User: What surface does this 79-residue minibinder cover on its target, a bacterial pyridoxamine 5'-phosphate oxidase family protein?

Target: MTRAALLAFLRGAKLMVEATVAPSGAPQAAVVGFVVTDDLELVFDTDTGARKHTNLAADPRIALVIWEGAITVQLEGVADLPTGDTLERIRAAYLAGFPDGHARAAARPISYLRVRPRWVRYSDLGQEPPRIVELAL

Starting binder: SERERIRARIVRLLRSEDFTLQDGTKVADLLAGMDDDDVADSIAPVFNFMEPAGQQQLAAQVAAKFGLPVEEIRRIARQ

The predicted pose of the binder on its target:
């Protein structure tokens, strides 16, 4: 599986499930909308009062699942809260994919998280035999 | 608050009703295993990508329960 193929798959999706670690060590998961940059950065917005924001501020580890039909992509990596020019770039990318994010940011305190994947598994169960590919990044 | 009660009702409906996303994903299956706070954090992206008929059905049920305009429920769900 190439980087370009992974990007193409991710660009075809709108939603993912993100999993974060609470201070107790418990897993917590929610559905978010996301975009992906050419540098394989996955970007989503969150209310700064959300549990996922608090979790990632304390423990940046994150796992993601993206799906389309019988295809599942699992990603593990780290999240950060970019500032300055990096923030402006990823925020612009997110808002281009989710224009309704302008209204959210006007109404509530919103931050933009960037995930840089470290490990990926692509699983296509729609073929016989199933195709499963792993990448370390 | 009334907003919290409305959001709690949305969470209950997303779990119990047979809603689907525009890609055919069953909403209750997607949210299975998440606690109520995680489901609440998922309301906006789930609602925005639900089938339009499901969006209308959910908003109408909540609006009727709280005596509010349907568009007010849609606004809360999208936030």
């Amino acid at each position: 599986m190439t980087r370009a193929a992974l990007l193409a798959f991710l660009r075809g999706a709108k939603l993912m499930v993100e999993a974060t670690v609470a201070p107790s060590g418990a897993p917590q998961a929610a559905v978010v909308g996301f975009v992906v940059t050419d540098d394989l950065e996955l970007v989503f917005d969150t209310d700064t009062g959300a549990r996922k924001h608090t979790n990632l501020a304390a423990d940046p580890r994150i796992a993601l699942v993206i799906w389309e039909g019988a295809i599942t992509v699992q990603l593990e990596g780290v999240a950060d809260l970019p500032t300055g020019d990096t923030l402006e770039r990823i925020r612009a990318a997110y808002l281009a994919g989710f224009p309704d994010g302008h209204a959210r940011a006007a109404a509530r305190p919103i931050s933009y998280l960037r995930v840089r994947p470290r490990w990926v598994r692509y699983s296509d169960l729609g073929q016989e035999p199933p195709r499963i590919v792993e990448l370390a990044l | 608050s009334e907003r919290e009660r409305i959001r709690a009702r949305i969470v209950r409906l997303l779990r119990s009703e047979d809603f689907t996303l525009q890609d055919g994903t069953k909403v209750a299956d997607l949210l299975a295993g998440m606690d109520d706070d995680d489901v609440a954090d998922s309301i906006a992206p789930v609602f925005n990508f639900m089938e339009p008929a499901g969006q209308q059905q959910l908003a109408a049920q909540v609006a009727a329960k709280f005596g509010l305009p349907v568009e007010e429920i849609r606004r809360i769900a999208r936030q």

Reply: It covers a hydrophobic patch, including target Leu15, Val31, Trp67 and Phe98, bordered by charges such as Arg51 and Lys52. The binder's third helix supplies most contacts, meeting the patch with Pro45, Val46 and Phe49 and those positive charges with aspartates. All structures and outcomes here are computed predictions, with no experimental check.

User: State how swapping in Thr25Trp, Asp37Gln, Asp38Thr and Gln79Tyr alters the binder's interaction with the target.

Reply: The predicted interaction is greatly diminished, with no reliable bound arrangement. Binder Asp37 and Asp38 both form salt bridges with target Arg51, which neutral replacements cannot keep. That may matter, though the other swaps also alter hydrogen-bonding residues.

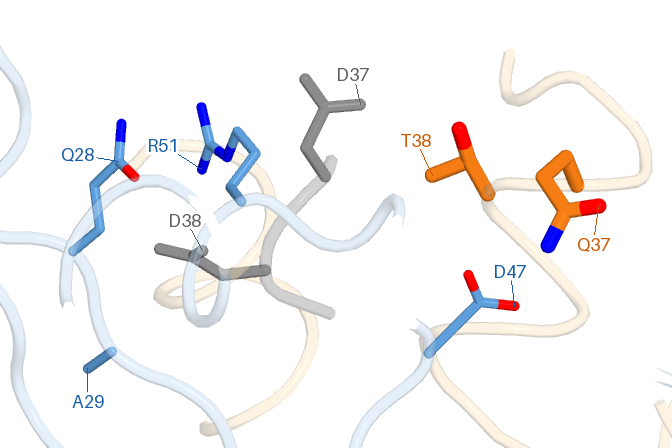
Asp38Thr and Asp37Gln overlaid on the earlier pose, with old side chains gray, new ones orange, and target Gln28, Ala29, Asp47 and Arg51 blue. In every panel, a dashed line is a polar contact in that particular model; only those that persist from model to model count as bonds in the text.

User: Which direction does binding move with Thr25Trp and Pro45Leu?

Reply: Sharply downward in the prediction, leaving the binder's placement uncertain. Its loop residue Thr25 normally hydrogen-bonds to target Trp67, while its Pro45 rests against target Val31 and Val32. Both replacements are larger and may crowd these sites.

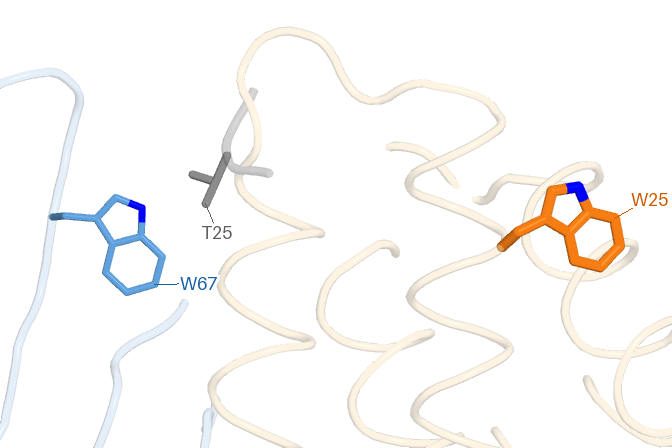
Thr25Trp overlaid on the earlier pose beside target Trp67.

User: Do Ala44Ser and Arg75Glu leave binding intact?

Reply: Yes, and predicted binding improves, making this variant the best design so far. Neither original residue has a steady target contact. In the binder's third helix, Ser44 now grazes target Arg104, while Glu75 in its fifth helix remains without a partner. A less positive binder may suit this basic surface, but the contacts explain little. Both swaps carry forward.

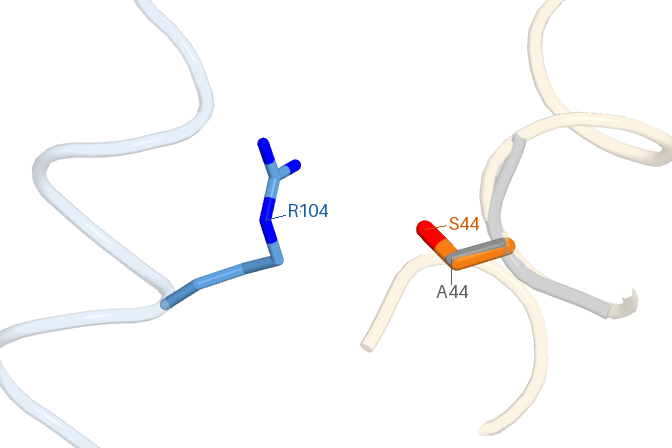
Ala44Ser beside target Arg104.

User: Does the Leu13Ile and Phe49Tyr variant bind more tightly than the best design so far?

Reply: No, modelled binding is much weaker. Binder residue 13, in the first helix, stays off the target, and Tyr49 meets the same target residues as phenylalanine: Lys14, Leu15 and Phe98. The added hydroxyl might be awkward to bury in this arrangement, but the contacts show no clear cause.

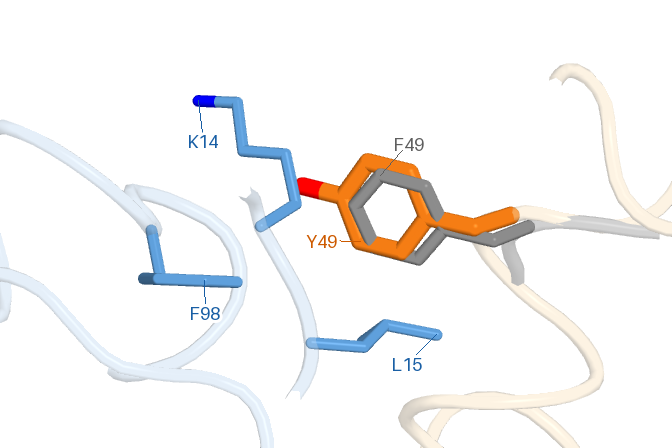
Phe49Tyr among target Lys14, Leu15 and Phe98.

User: What would you expect from Ala40Asp and Asn48Ala?

Reply: Expect much weaker binding, probably. In the binder's third helix, Ala40 has no steady partner, while Asn48 hydrogen-bonds to target Asp100. Alanine removes the amide available for that bond, but no dependable complex emerges to show why this pair fares poorly.

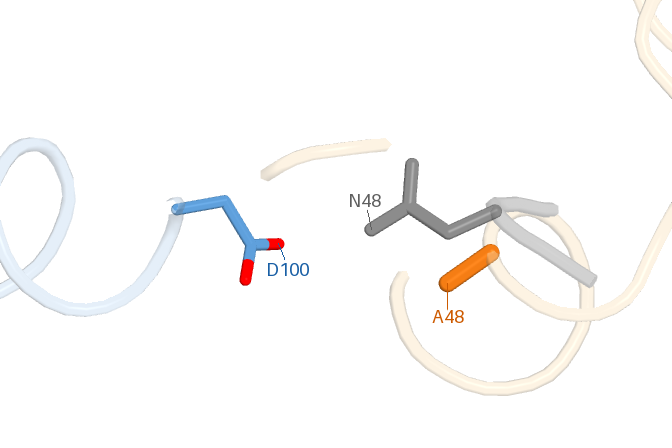
Asn48Ala overlaid on the earlier pose near target Asp100.

User: Imagine a variant differing from the best design so far only by Phe49Tyr and Phe66Tyr. How would its affinity compare?

Reply: Its predicted affinity is lower. Binder Tyr49 again keeps the contacts with target Lys14, Leu15 and Phe98, and position 66 in the binder's fourth helix stays off the interface. Tyr49 looks suspect in this background, although neither variant containing it isolates its effect.

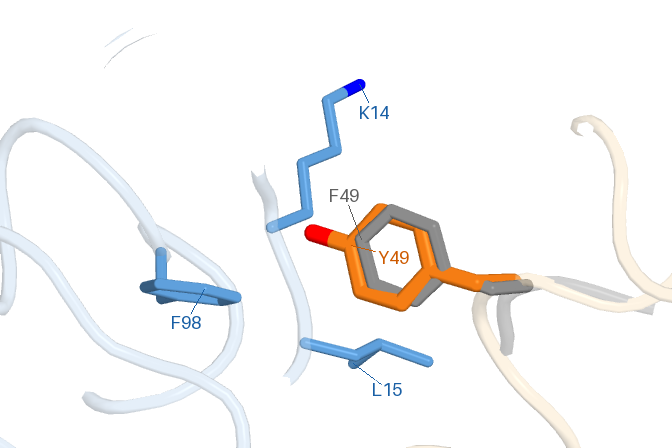
Phe49Tyr with target Lys14, Leu15 and Phe98.

User: How do Ser44Arg and Val46Pro alter the interaction?

Reply: The computed interaction is severely diminished, with no trustworthy docking. Arginine puts a positive charge where binder Ser44 brushes target Arg104. Proline replaces a valine resting on target Val31 and, directly after binder Pro45, may distort the helix.

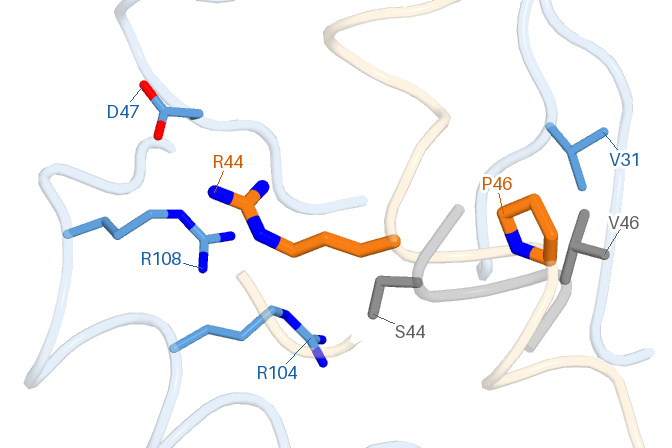
Val46Pro and Ser44Arg overlaid on the earlier pose near target Val31, Asp47, Arg104 and Arg108.

User: Which way does binding move with Ile6Val, Met34Phe, Asp38Asn and Ala40Val?

Reply: Steeply downward, by prediction, and the new contacts are uncertain. Binder Ile6 and Ala40 have no steady partners, but its flexible loop residue Met34 fits against target Val17, Ala29 and Ala30, where a rigid ring may not. Asp38Asn also removes a charge paired with target Arg51.

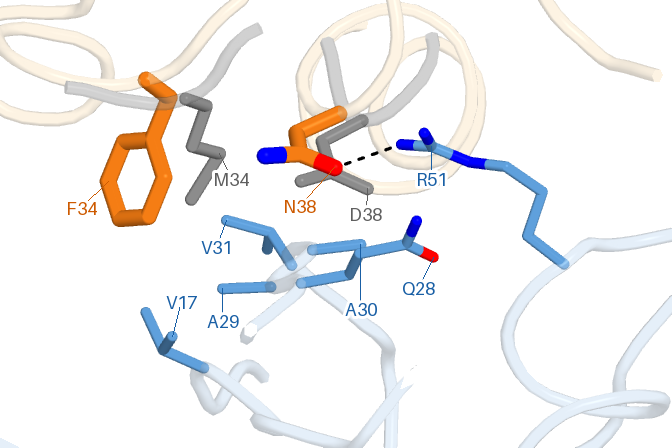
Asp38Asn and Met34Phe near target Val17, Ala29, Ala30 and Arg51.

User: Does binding survive Leu31Phe and Phe49Met?

Reply: No, predicted binding is badly impaired, without a settled position. Leu31, in the binder's second helix, only grazes target Val31, so extra bulk might disturb the binder's own packing. Methionine gives up the flat ring lying against target Lys14, Leu15 and Phe98.

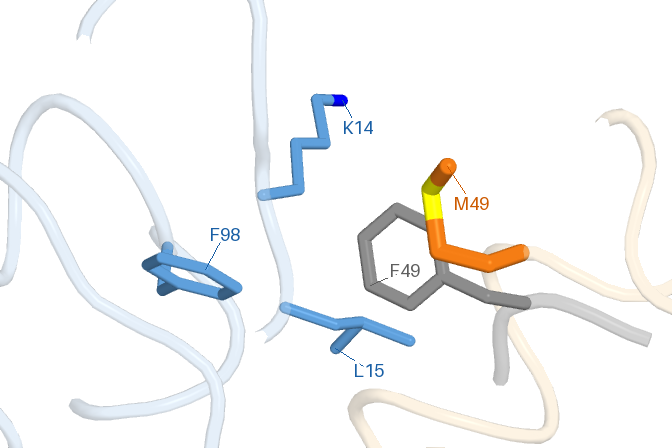
Phe49Met beside target Lys14, Leu15 and Phe98.

User: Does the variant with Thr25Val, Leu30Ala, Met34Phe and Pro45Ala bind more tightly?

Reply: No, computed binding is far weaker, and the placement is unreliable. Valine lacks the hydroxyl that binder Thr25 offers target Trp67. The alanines shrink side chains covering target Val31, Val32 and Trp67, probably leaving gaps, while Met34Phe reshapes another hydrophobic contact.

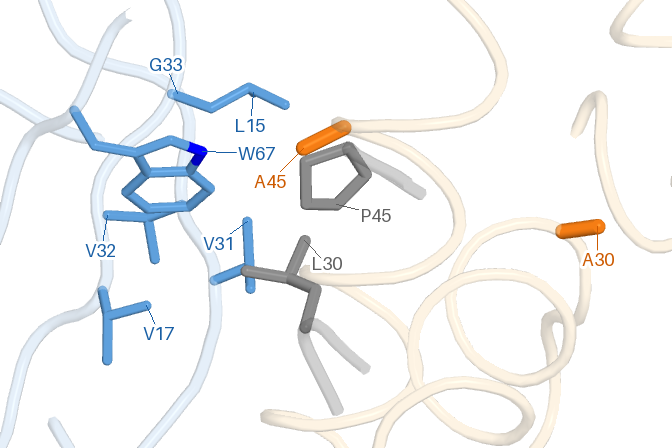
Pro45Ala and Leu30Ala near target Val31, Val32 and Trp67.

User: What would you expect if Asp29Tyr and Leu31Pro were applied?

Reply: Expect far weaker binding, likely. Binder Asp29 has no lasting target contact and Leu31 only skims target Val31, yet no convincing complex forms. Proline lacks a backbone hydrogen-bond donor and may disrupt the second helix, which holds binder Leu30 against the target.

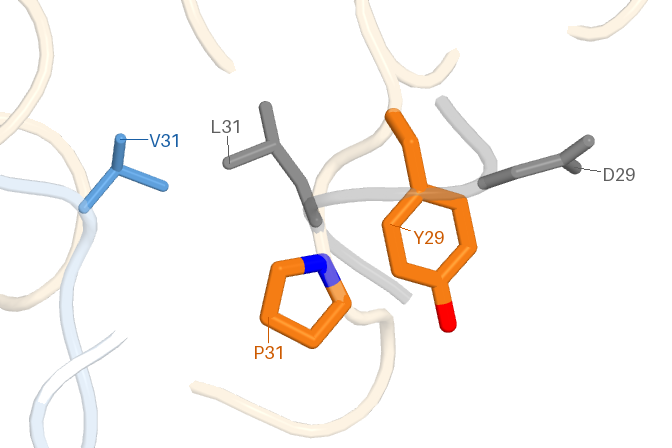
Asp29Tyr and Leu31Pro overlaid on the earlier pose near target Val31.

User: Imagine changing only Ser44Leu and Phe49Asp. How would affinity compare?

Reply: Modelled affinity is much lower, with no clear binding position. Aspartate replaces a ring nestled against target Leu15 and Phe98, where burying a charge is probably costly. Leucine also adds nonpolar bulk where the binder's serine lightly meets target Arg104.

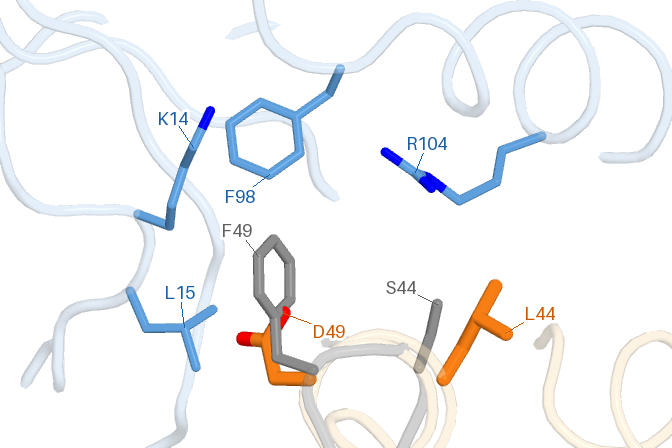
Phe49Asp and Ser44Leu overlaid on the earlier pose near target Lys14, Leu15, Phe98 and Arg104.

User: State how Ala40Asp, Val46Ile, Asn48Ala and Phe49Tyr alter the interaction.

Reply: The predicted interaction is greatly enhanced, and all four swaps carry forward into the best design so far. Binder Asp40 gains a salt bridge with target Arg108, where alanine has no partner. The other changed sites make lighter contacts: Ile46 leaves target Val31 and brushes target Leu15, Ala48 merely grazes target Asp100, and Tyr49 keeps only target Lys14.

Elsewhere, binder Leu21 reaches target Leu15, binder Met34 trades target Ala29 for Val31, and binder Asp35 and Asp37 lose their salt bridges to target Arg51. This suggests that the binder reseats itself. Ala40Asp, Asn48Ala and Phe49Tyr all occur in losing variants, so the gain appears to depend on the combination, and no single swap can take the credit.

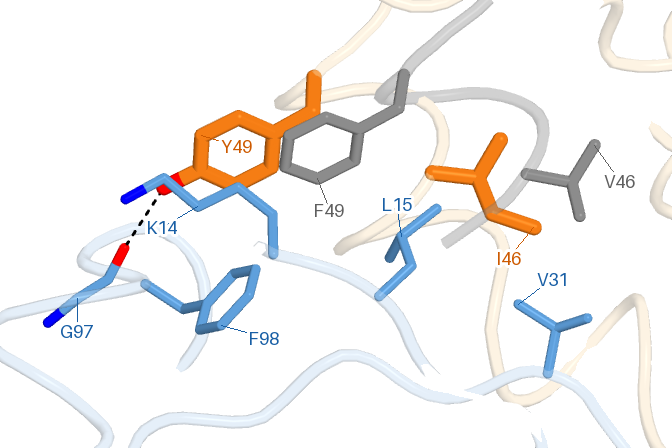
Phe49Tyr and Val46Ile near target Lys14, Leu15, Val31 and Phe98.

User: Which direction does binding move with Asp41Thr, Ser44Tyr, Pro45Met and Tyr49Trp?

Reply: Far downward in the prediction, with no dependable arrangement. In the best design so far, binder Asp41 pairs with target Lys52 and Arg104 and hydrogen-bonds to target Thr46 and the Asp47 backbone. Threonine cannot supply that charge. The other swaps add bulk against target Arg104, Gly33, Phe98 and Lys14, possibly crowding the helix out.

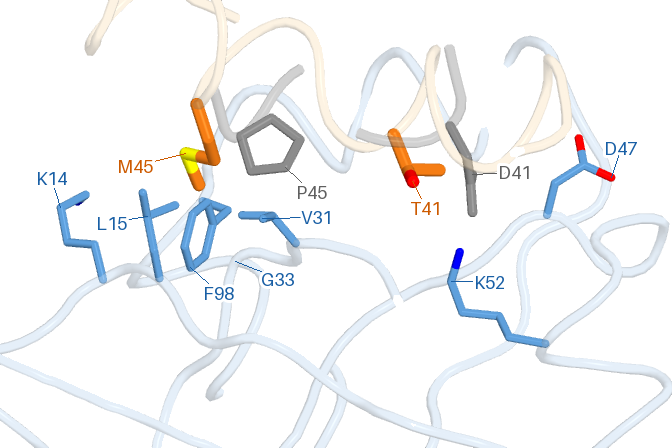
Asp41Thr and Pro45Met near target Gly33, Asp47, Lys52 and Phe98.

User: Do Asp40Glu and Pro45Leu leave binding intact?

Reply: No, they strongly impair predicted binding. Binder Glu40 loses the salt bridge to target Arg108 despite keeping its charge. Leu45 adds target Leu15 and Val32 to proline's contacts with Gly33 and Phe98. Although binder Ser44 gains a hydrogen bond to target Arg104, binder Asp41 loses its links to that arginine, and binder Leu21 leaves target Leu15. The larger side chains may gain local packing at the expense of the wider fit.

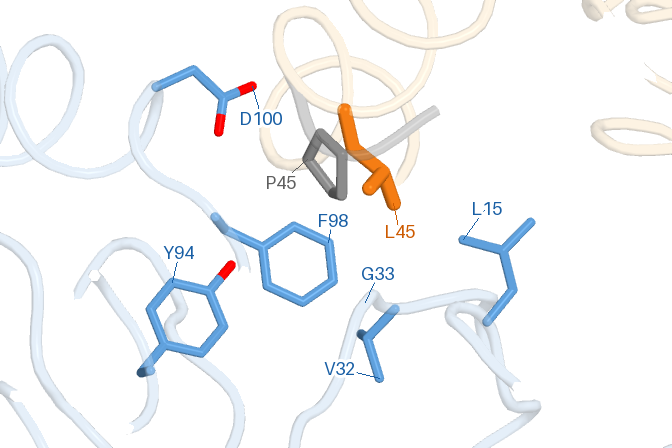
Pro45Leu among target Leu15, Val32, Gly33 and Phe98.

User: Does the Thr25Val, Asp35Val, Asp38Trp and Gln79Glu variant bind more tightly?

Reply: No, computed binding is much weaker, and its geometry is uncertain. Binder Asp38 bridges target Arg51 and Lys52, a role that bulky, neutral tryptophan cannot fill. The other swaps could contribute, since binder Thr25 skims target Trp67, Asp35 leans on target Arg51, and the Gln79 backbone hydrogen-bonds to target Arg104 and Arg108.

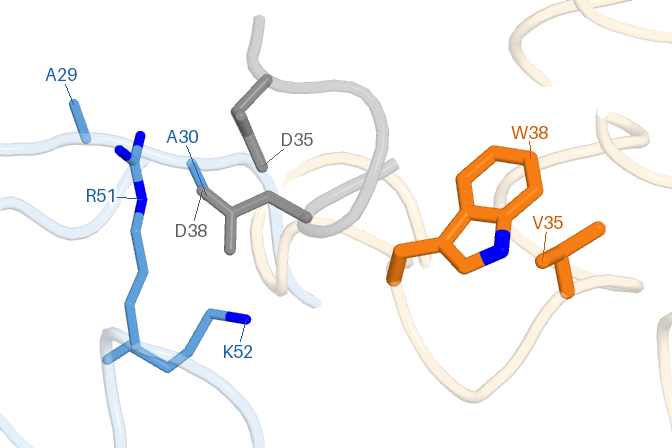
Asp38Trp and Asp35Val overlaid on the earlier pose near target Ala29, Ala30, Arg51 and Lys52.

User: What would you expect with Asp41Glu and Tyr49His?

Reply: Expect much weaker binding, probably. Binder Glu41 retains bonds to target Thr46, Asp47 and Lys52 but loses Arg104, as does the backbone of binder Gln79. Binder His49 keeps target Lys14 and adds Phe98. Glutamate may be too long for this polar network, though histidine could share the blame.

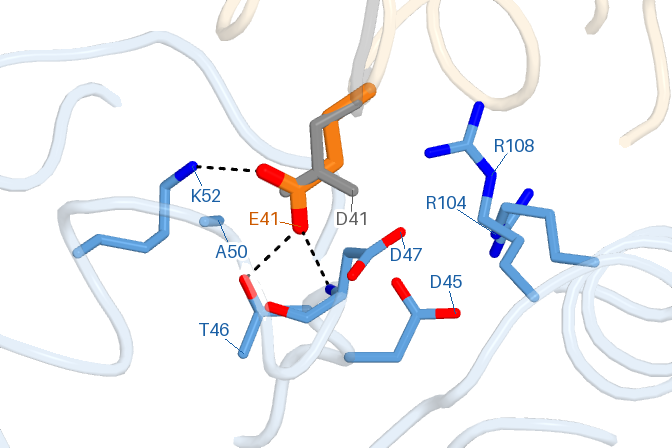
Asp41Glu among target Thr46, Asp47, Lys52 and Arg104.

User: Imagine a variant differing only by Gln22Glu and Gln56Glu. How would its affinity compare?

Reply: Its predicted affinity is far lower. Neither binder position, 22 in a loop or 56 in the fourth helix, steadily touches the target before or after. Binder Gln79 loses its backbone hydrogen bond to target Arg104, but the contacts do not otherwise explain the drop.

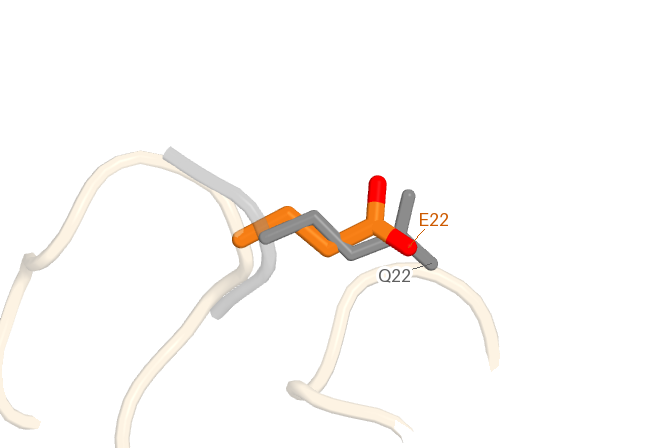
Gln22Glu, with no target residue close enough to draw.

User: How do Asp40Ala, Ser44Ala, Ile46Val and Glu75Arg alter the interaction?

Reply: The modelled interaction is greatly diminished. Restoring these starting residues removes the salt bridge to target Arg108, the packing against Arg104 and a light touch on Ala103. Binder Val46 returns to target Val31, Met34 to target Ala29, and Asp35 and Asp37 to salt bridges with target Arg51, while binder Leu21 leaves target Leu15. The earlier seating seems to return, so binder Ala48 and Tyr49 alone appear insufficient.

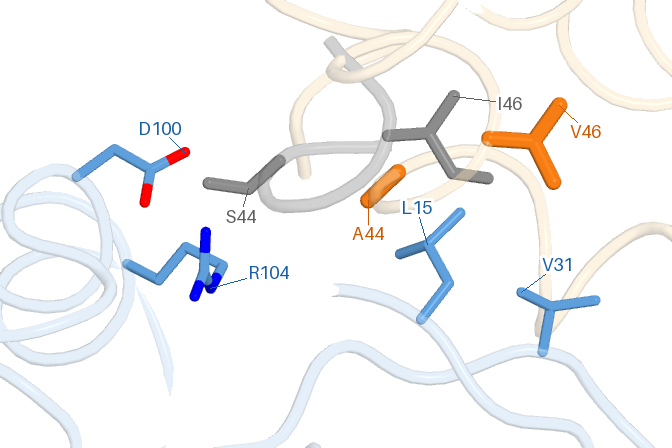
Ile46Val and Ser44Ala near target Leu15, Val31, Asp100 and Arg104.

User: Which design is best overall, and what does this target want from a binder?

Reply: The best combines Ala40Asp, Ala44Ser, Val46Ile, Asn48Ala, Phe49Tyr and Arg75Glu. It has a confidently modelled interface and is predicted to bind far better than the start.

Final binder: SERERIRARIVRLLRSEDFTLQDGTKVADLLAGMDDDDVDDSISPIFAYMEPAGQQQLAAQVAAKFGLPVEEIREIARQ

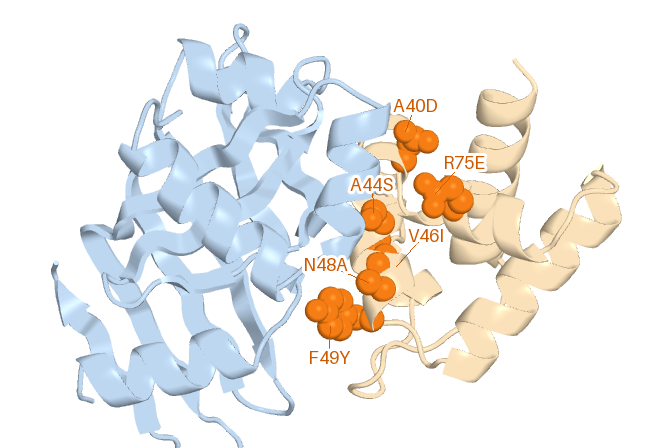
The whole final complex, with the target pale blue, the binder pale orange, and side chains differing from the start as orange spheres.

The predictions favor short acidic side chains along the binder's third helix: Asp38 facing target Arg51 and Lys52, Asp40 facing target Arg108, and Asp41 linking target Thr46, Asp47, Lys52 and Arg104. Binder Ser42 and the Gln79 backbone add hydrogen bonds.

They also favor hydrophobic cover from binder Leu21, Leu30 and Met34 over target Leu15, Val31 and Trp67, compact residues at binder positions 44 and 45, and an aromatic ring at 49. Tyrosine there is favored only in combination with Asp40, Ile46 and Ala48.

The predictions disfavor variants that neutralize or lengthen the key aspartates, enlarge positions 44 or 45, put an acid at 49, or add prolines to the contacting helices. Because every variant changes several residues, these preferences remain inferences about combinations.